Side-chain substitutions in a minibinder against an ESAT-6-like protein

The site on this ESAT-6-like protein from Micrococcales is a long helical surface on which leucines and aromatic rings lie among charged and polar side chains. A binder, here a helical minibinder of 83 residues, has to accommodate both kinds of chemistry within one interface. All structures and binding outcomes below are computed predictions, not measurements.

Target sequence: MTNLNVSYGELNAAGTQLDNGRADLEGKLSELQRQIQSLVASGYVTDSSSKAFESEYAQFTQGAQQAVSGLEGLAAYLRHASQTLESTDQQLASKLGK

Starting binder sequence: DEVDRDPLRYQAAVSLALDMLMQLFSDMKDGKNTPEVRARGTAEVRAAKARFERESLGGPIAELIVSAFEYPLRIYRRLDEAD

The predicted pose of the binder on its target:
């Protein structure tokens, strides 16, 4: 006789919040790319600072894109879990209500 | 409940890491690449990374987020070395 307080609505809301935040993160990644291009184009990075900056750029982009992709998977998983819990609750209610 | 906290906390951590890197680039663009600014930025990123590591459940996504915090730290270090 275990009372489980997990709400399918809470899981779905979390998935929606993750999707909205993912779009915001993609916008921040685009802004970072523009900032890097501006620093290069302005000649600010014509010295030893440029070398330090450029050597980290590819690693940063790859890691950030991988983290954003992982968050996409979490959002889809939470939506699927919410749908499964909702279906299970409906099946249980049908079996108990008769 | 744990599932709800972890995904949102991971998203907030990624957002923070990106904001810290954007601030680093903004400081460089504004000519504020001084040892004092770099030291403050390094300390702030280290604190944010340590907080995430303490609160994280671990796993592949958490490792990617830790790596995102490492990027500004490596850039600060390379700027210090170039100075």
């Amino acid at each position: 006789m275990t009372n489980l307080n997990v709400s399918y609505g809470e899981l779905n809301a979390a998935g929606t919040q993750l999707d909205n935040g993912r779009a915001d993160l993609e916008g921040k990644l685009s802004e970072l790319q523009r900032q890097i291009q501006s620093l290069v184009a302005s000649g600010y990075v014509t010295d030893s600072s440029s070398k330090a900056f450029e050597s980290e750029y590819a690693q940063f982009t790859q890691g950030a894109q991988q983290a954003v992709s992982g968050l996409e998977g979490l959002a889809a998983y939470l939506r699927h879990a919410s749908q499964t819990l909702e279906s299970t609750d409906q099946q249980l209610a049908s079996k108990l209500g008769k | 409940d744990e599932v709800d906290r972890d995904p949102l906390r991971y998203q907030a951590a990624v957002s923070l890491a990106l904001d810290m890197l954007m601030q680093l680039f903004s400081d460089m663009k504004d000519g504020k690449n001084t040892p004092e600014v770099r030291a403050r930025g390094t300390a702030e990123v280290r604190a944010a990374k340590a907080r995430f590591e303490r609160e994280s459940l671990g796993g592949p996504i958490a490792e990617l987020i830790v790596s995102a915090f490492e990027y500004p730290l490596r850039i600060y270090r390379r700027l210090d070395e170039a100075d």

Each variant carries one substitution in the template, the best binder up to that point, and replaces it only if predicted to bind better.

The D4N substitution is predicted to leave the interaction with the target about the same. Binder Asp4, in helix 1, lies near the like-charged target Glu10. Asparagine removes that charge but makes no stable contact of its own.

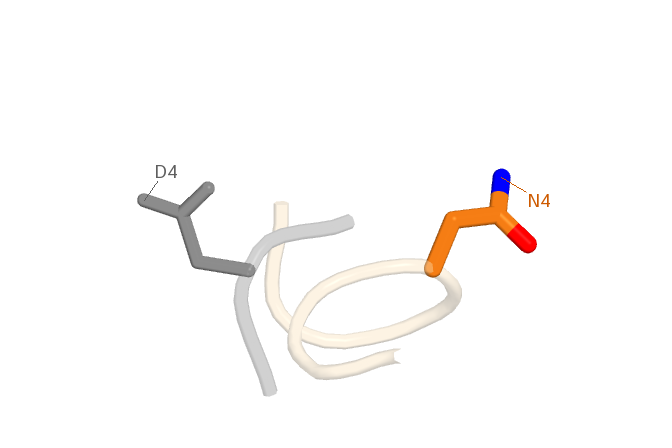
D4N, with the old binder laid onto the new pose, the old side chain gray and the new orange; target residues, blue in other close-ups, are too distant to draw. Dashes in these pictures mark polar contacts in a single prediction; the text counts only contacts that most of the models share.

The modelled grip of the P7K variant on the target loosens. Binder Pro7, in helix 1, rests against target Leu18 and Leu78. Lysine cannot be placed reliably, so a poor match between its long, charged chain and these leucines is only an inference.

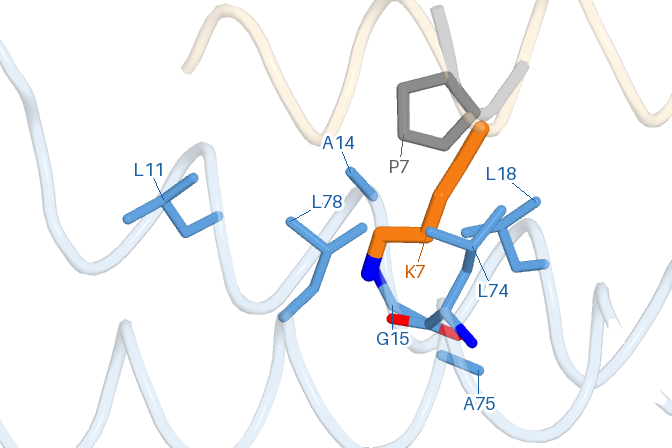
P7K laid onto the earlier pose, with target Leu18, Leu74 and Leu78.

In the predictions, Y71M appears to be neutral. Binder Tyr71, in helix 3, hydrogen-bonds to the backbone of target Gln59 and lies against Gln59, Phe60 and Gly63. The methionine's position is uncertain, which leaves the tolerance unexplained.

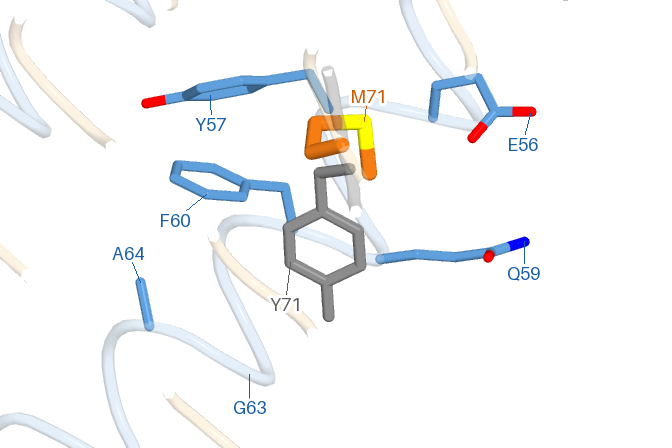
Y71M near target Gln59, Phe60 and Gly63.

L64Y moves predicted binding essentially nowhere. Binder Leu64, in helix 3, touches target Gln66 and Ala67, whereas tyrosine keeps only Gln66. Binder Met28 also loses target Phe53 and binder Tyr71 loses target Gln59, with no evident cost.

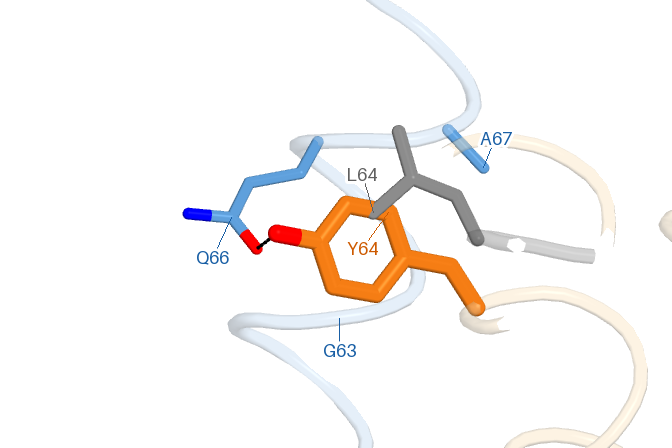
L64Y beside target Gly63, Gln66 and Ala67.

D4A strengthens the predicted interaction and enters the template. Alanine removes the charge near target Glu10 and just grazes target Ala14 and Leu78. Binder Tyr10 and Leu79 gain contacts with target Leu71 and Phe53, respectively, while binder Ile61 and Leu64 lose packing. Since asparagine also removes the charge without benefit, alanine's small size, nonpolar character or helix preference probably contributes.

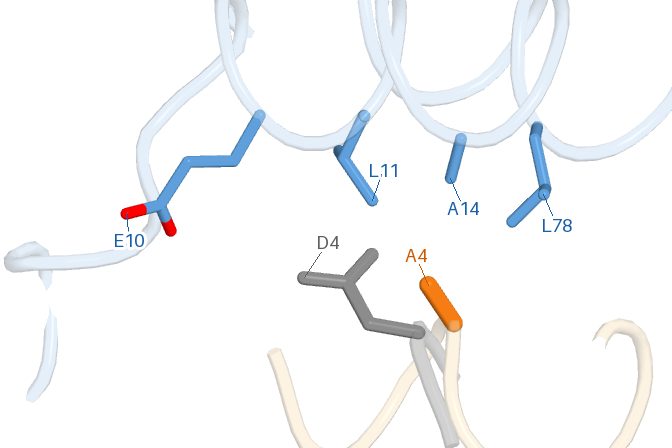
D4A with target Glu10, Ala14 and Leu78.

With N33S, the binder's computed grip loosens. Binder Asn33, in a loop, brushes target Tyr44, and the shorter serine holds no lasting contact. The packing changes that accompany D4A also reverse, so the cause may extend beyond the loop.

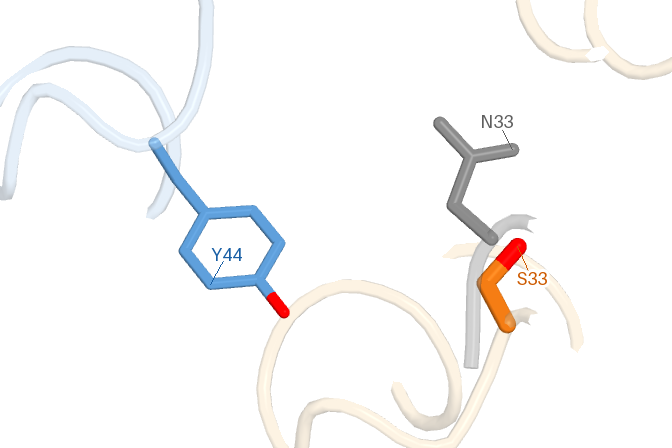
N33S near target Tyr44.

In the models, L8T appears to compromise binding severely. Binder Leu8, in helix 1, sits against target Gln17 and Leu18, and threonine has no dependable placement. Its shorter, polar, β-branched side chain may both cover this surface poorly and suit the helix less well.

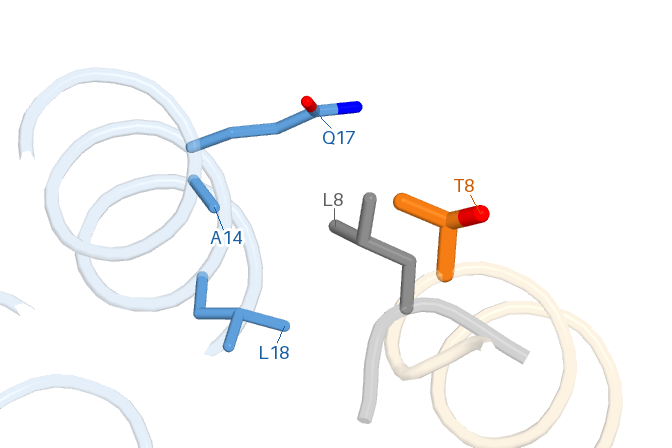
L8T with target Ala14, Gln17 and Leu18.

D1S pushes predicted binding upward and is carried forward. Asp1, at the binder's amino terminus, lies close to target Glu10, which serine touches only lightly. Relief of the repulsion between carboxylates is the likely benefit.

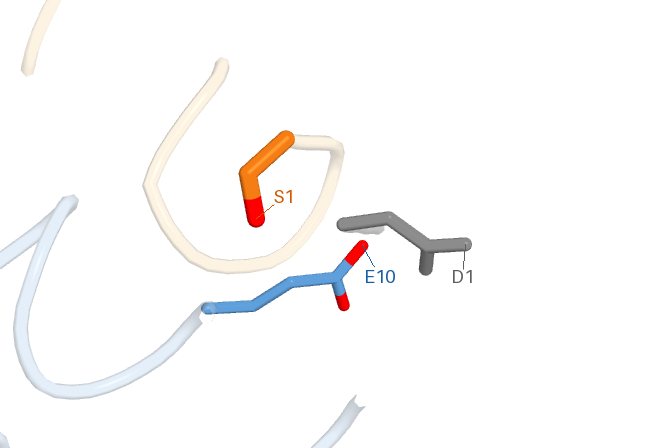
D1S beside target Glu10.

P7A is predicted to strengthen the interaction and joins the template. Alanine keeps the contacts that binder Pro7 now makes with target Leu18 and Leu74. Binder Ala4 and Ile61 gain packing against target Leu78 and Gly70, respectively, and binder Met22 gains a backbone hydrogen bond to target Gln35, although binder Tyr10 loses contacts. Alanine may regularize the helix while remaining, unlike lysine, small and nonpolar.

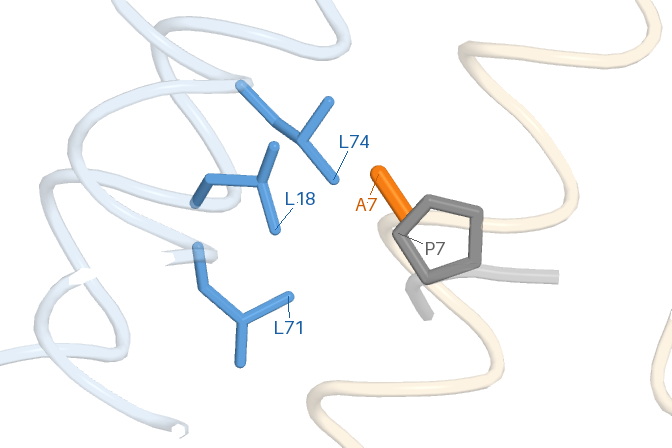
P7A with target Leu18, Leu71 and Leu74.

The predicted grip of the S1F variant loosens sharply. Binder Ser1 only skims target Leu11 in this template, whereas phenylalanine settles against it. That added hydrophobic contact does not explain the loss.

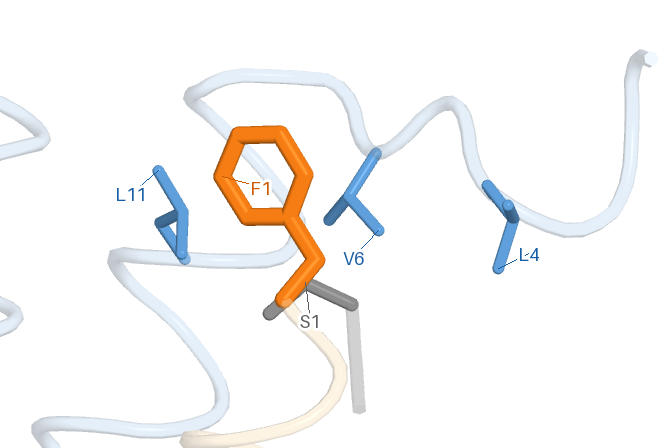
S1F with target Leu4, Val6 and Leu11.

By computation, F25W appears to compromise binding greatly. Binder Phe25, in helix 1, nestles among target Leu32, Gln35, Ile36, Leu39, Phe53 and Tyr57. Tryptophan loses Gln35 and Tyr57, and binder Leu18 and Met22 also lose contacts, although binder Tyr71 regains target Gln59. The larger ring probably disturbs a pocket that phenylalanine already fills.

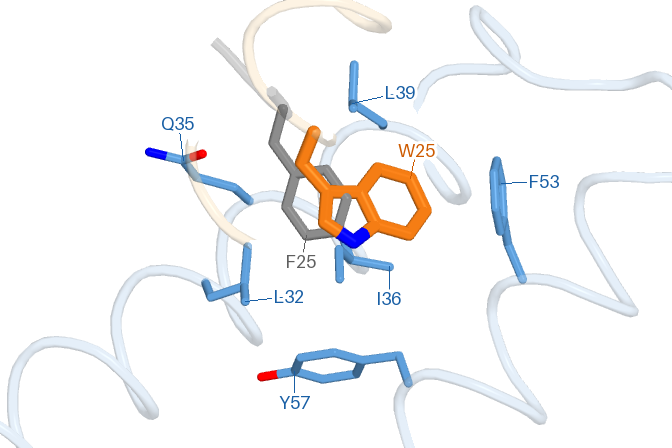
F25W among target Leu32, Gln35, Ile36, Leu39, Phe53 and Tyr57.

Q11F pushes expected binding far downward. Binder Gln11, in helix 1, hydrogen-bonds to the backbone of target Leu18 and contacts target Leu18, Gly21 and Leu71. Phenylalanine keeps that packing and adds target Leu25, but cannot form the bond, and the contacts gained with P7A disappear. Extra hydrophobic surface seems a poor exchange for the amide.

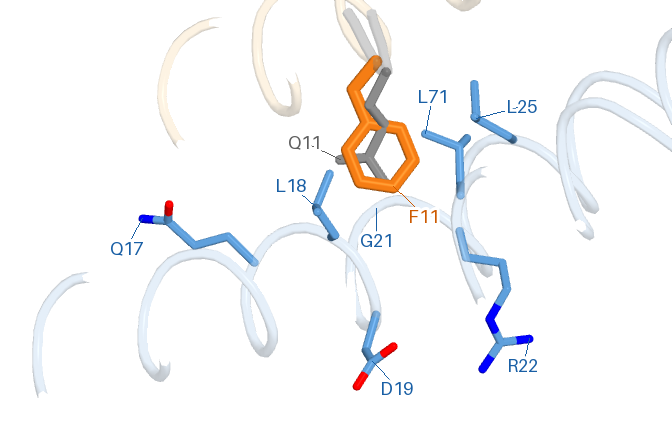
Q11F with target Leu18, Gly21, Leu25 and Leu71.

S15Y greatly weakens the modelled interaction. Binder Ser15, in helix 1, hydrogen-bonds to target Lys28. Tyrosine bonds to target Asp24 instead and lies along Asp24, Leu25 and Lys28, while binder Ala4 and Ala7 lose their packing against target leucines. The bulky ring may lever the start of the helix away.

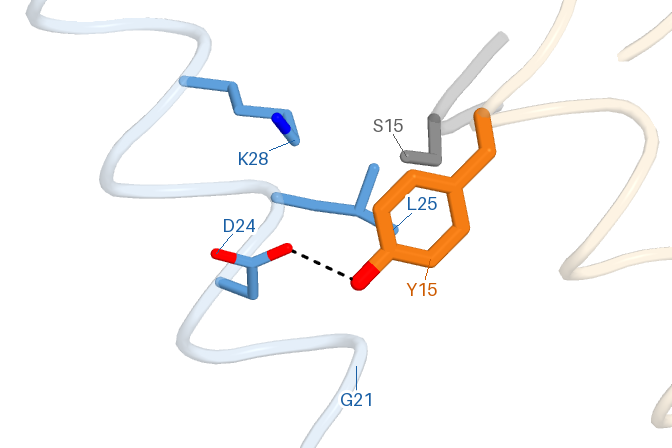
S15Y beside target Asp24, Leu25 and Lys28.

The grip of the L18M variant is predicted to loosen. Binder Leu18, midway along helix 1, bridges target Leu25, Lys28, Leu29 and Leu32 on one side and Phe60 on the other. Methionine keeps all but Phe60, suggesting that branched leucine fills this space better than a flexible, unbranched chain.

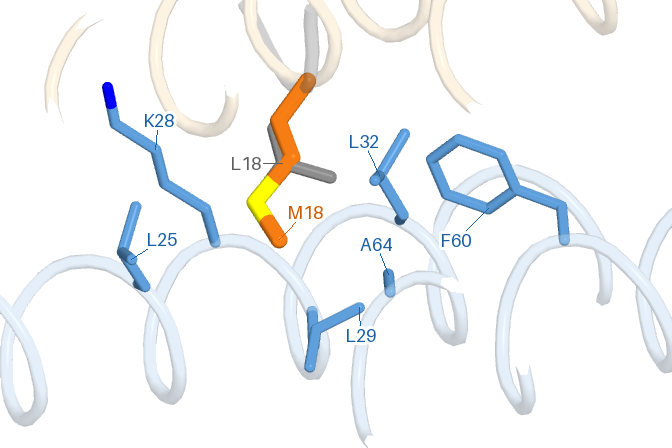
L18M among target Leu25, Lys28, Leu29, Leu32 and Phe60.

In the predictions, L21F appears to compromise binding heavily. Binder Leu21, in helix 1, contacts target Leu32 and Phe60, and phenylalanine adds Tyr57. Some contacts form elsewhere, but binder Ala4 and Leu18 lose target Leu78 and Leu32, respectively, and binder Met22 loses its backbone hydrogen bond. The ring plausibly crowds the core of the interface.

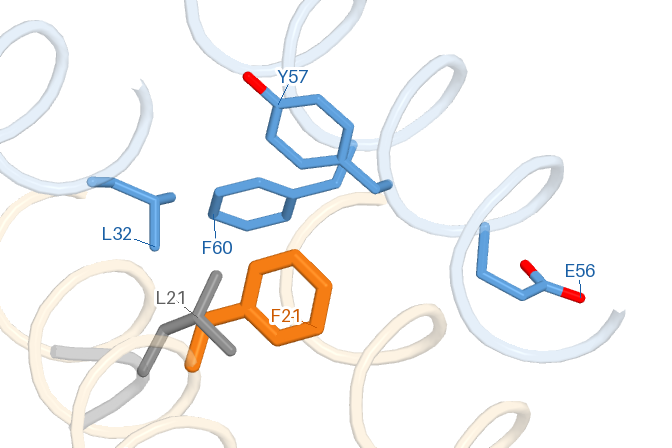
L21F with target Leu32, Tyr57 and Phe60.

Q11M pushes computed binding downward. Methionine preserves the packing of binder Gln11 and adds target Gln17, but gives up the hydrogen bond to the backbone of target Leu18. Both replacements at this position lack that bond, which supports its importance, and phenylalanine's bulk may account for its larger penalty.

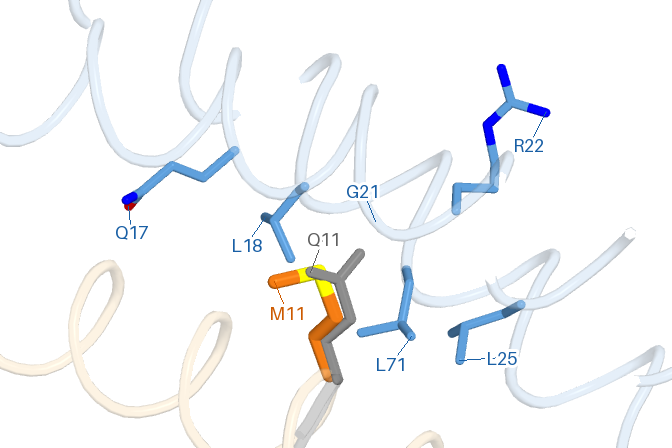
Q11M with target Gln17, Leu18, Gly21 and Leu71.

L64F is expected to weaken the interaction. Binder Leu64 lies against target Gln66 and Ala67, whereas phenylalanine leaves Gln66 and meets target Phe60, Gly63, Ala64 and Ala67. Tyrosine is tolerated here on an earlier template, so neither ring size nor the contacts offer a clear explanation.

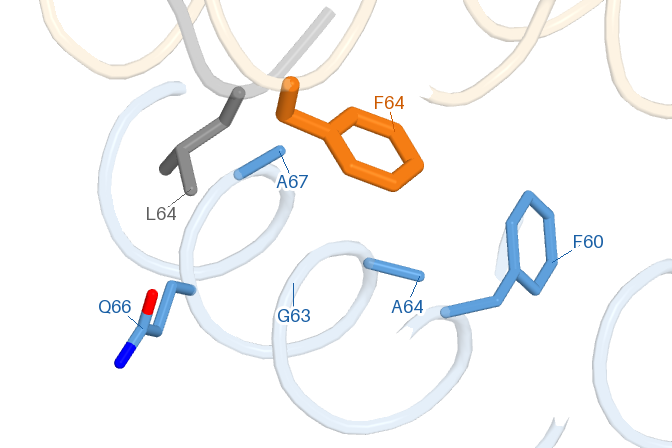
L64F with target Phe60, Gly63, Ala64, Gln66 and Ala67.

The modelled grip of the M28I variant tightens, and it becomes the template. Binder Met28, late in helix 1, touches target Leu39 and Phe53. Isoleucine keeps Leu39 and trades Phe53 for Tyr44 in the target's loop, while binder Tyr71 gains a hydrogen bond to the backbone of target Phe53. A compact, less flexible side chain may fit better beside this loop.

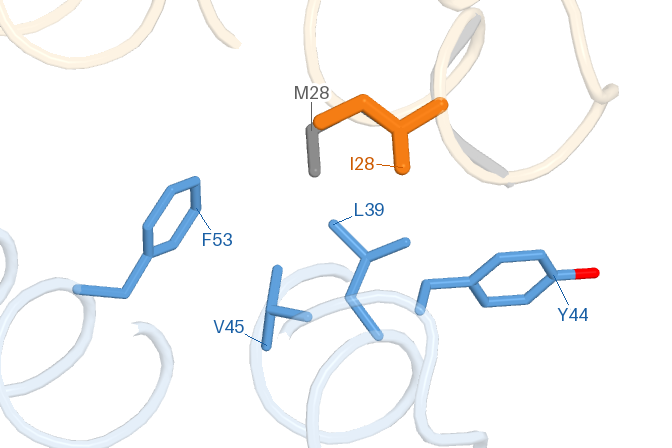
M28I with target Leu39, Tyr44 and Phe53.

In the models, M22S appears to compromise binding. Binder Met22, in helix 1, stretches across target Lys28, Glu31 and Leu32 and makes a backbone hydrogen bond to target Gln35. Serine also bonds to Gln35 but lacks the reach for that packing, whose loss probably explains the decline. Binder Ser1 also loses a backbone hydrogen bond to target Glu10.

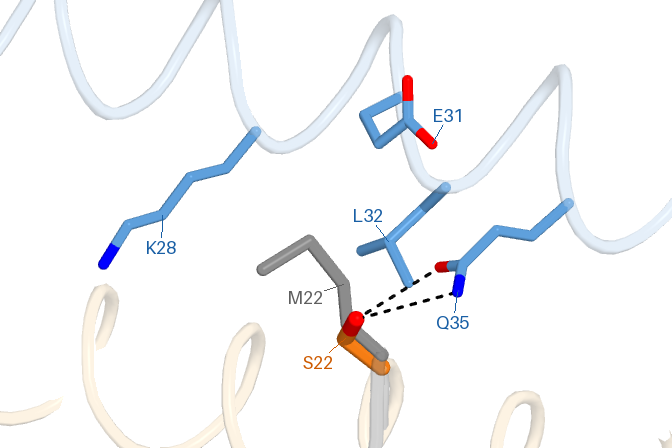
M22S with target Lys28, Glu31, Leu32 and Gln35.

The best design overall is D1S/D4A/P7A/M28I, which has a confidently modelled interface and is predicted to bind far better than the starting binder.

Final binder sequence: SEVARDALRYQAAVSLALDMLMQLFSDIKDGKNTPEVRARGTAEVRAAKARFERESLGGPIAELIVSAFEYPLRIYRRLDEAD

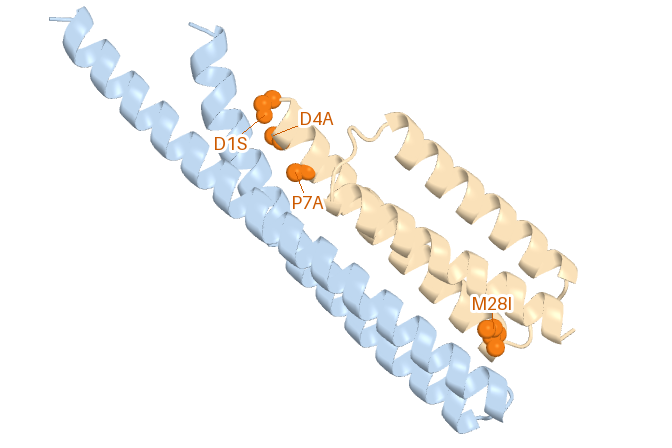
The final complex, with the target pale blue, the binder pale orange and the D1S/D4A/P7A/M28I side chains as orange spheres.

For this target, the predictions favor a closely fitted hydrophobic face on binder helix 1. Binder Leu18, Leu21, Met22 and Phe25 gather around target Leu32, with binder Leu8 against target Leu18 toward one end and binder Ile28 against target Leu39 and Tyr44 at the other. Polar contacts accompany this packing: binder Gln11 bonds to the target backbone, while binder Ser15 and the untested Asp19 engage target Lys28. Near the binder's amino terminus, small uncharged residues are preferred, with serine at position 1 and alanine at 4 and 7. Binder helix 3 adds packing and seems more tolerant, accepting methionine at 71 and tyrosine, though not phenylalanine, at 64.

The predictions disfavor acidic binder residues near target Glu10, lysine at binder position 7, loss of the amide at 11, methionine at 18, and shorter polar replacements at 8, 22 and 33. They weigh heavily against added aromatic bulk at binder positions 1, 11, 15, 21 and 25, even where the new ring touches more of the target.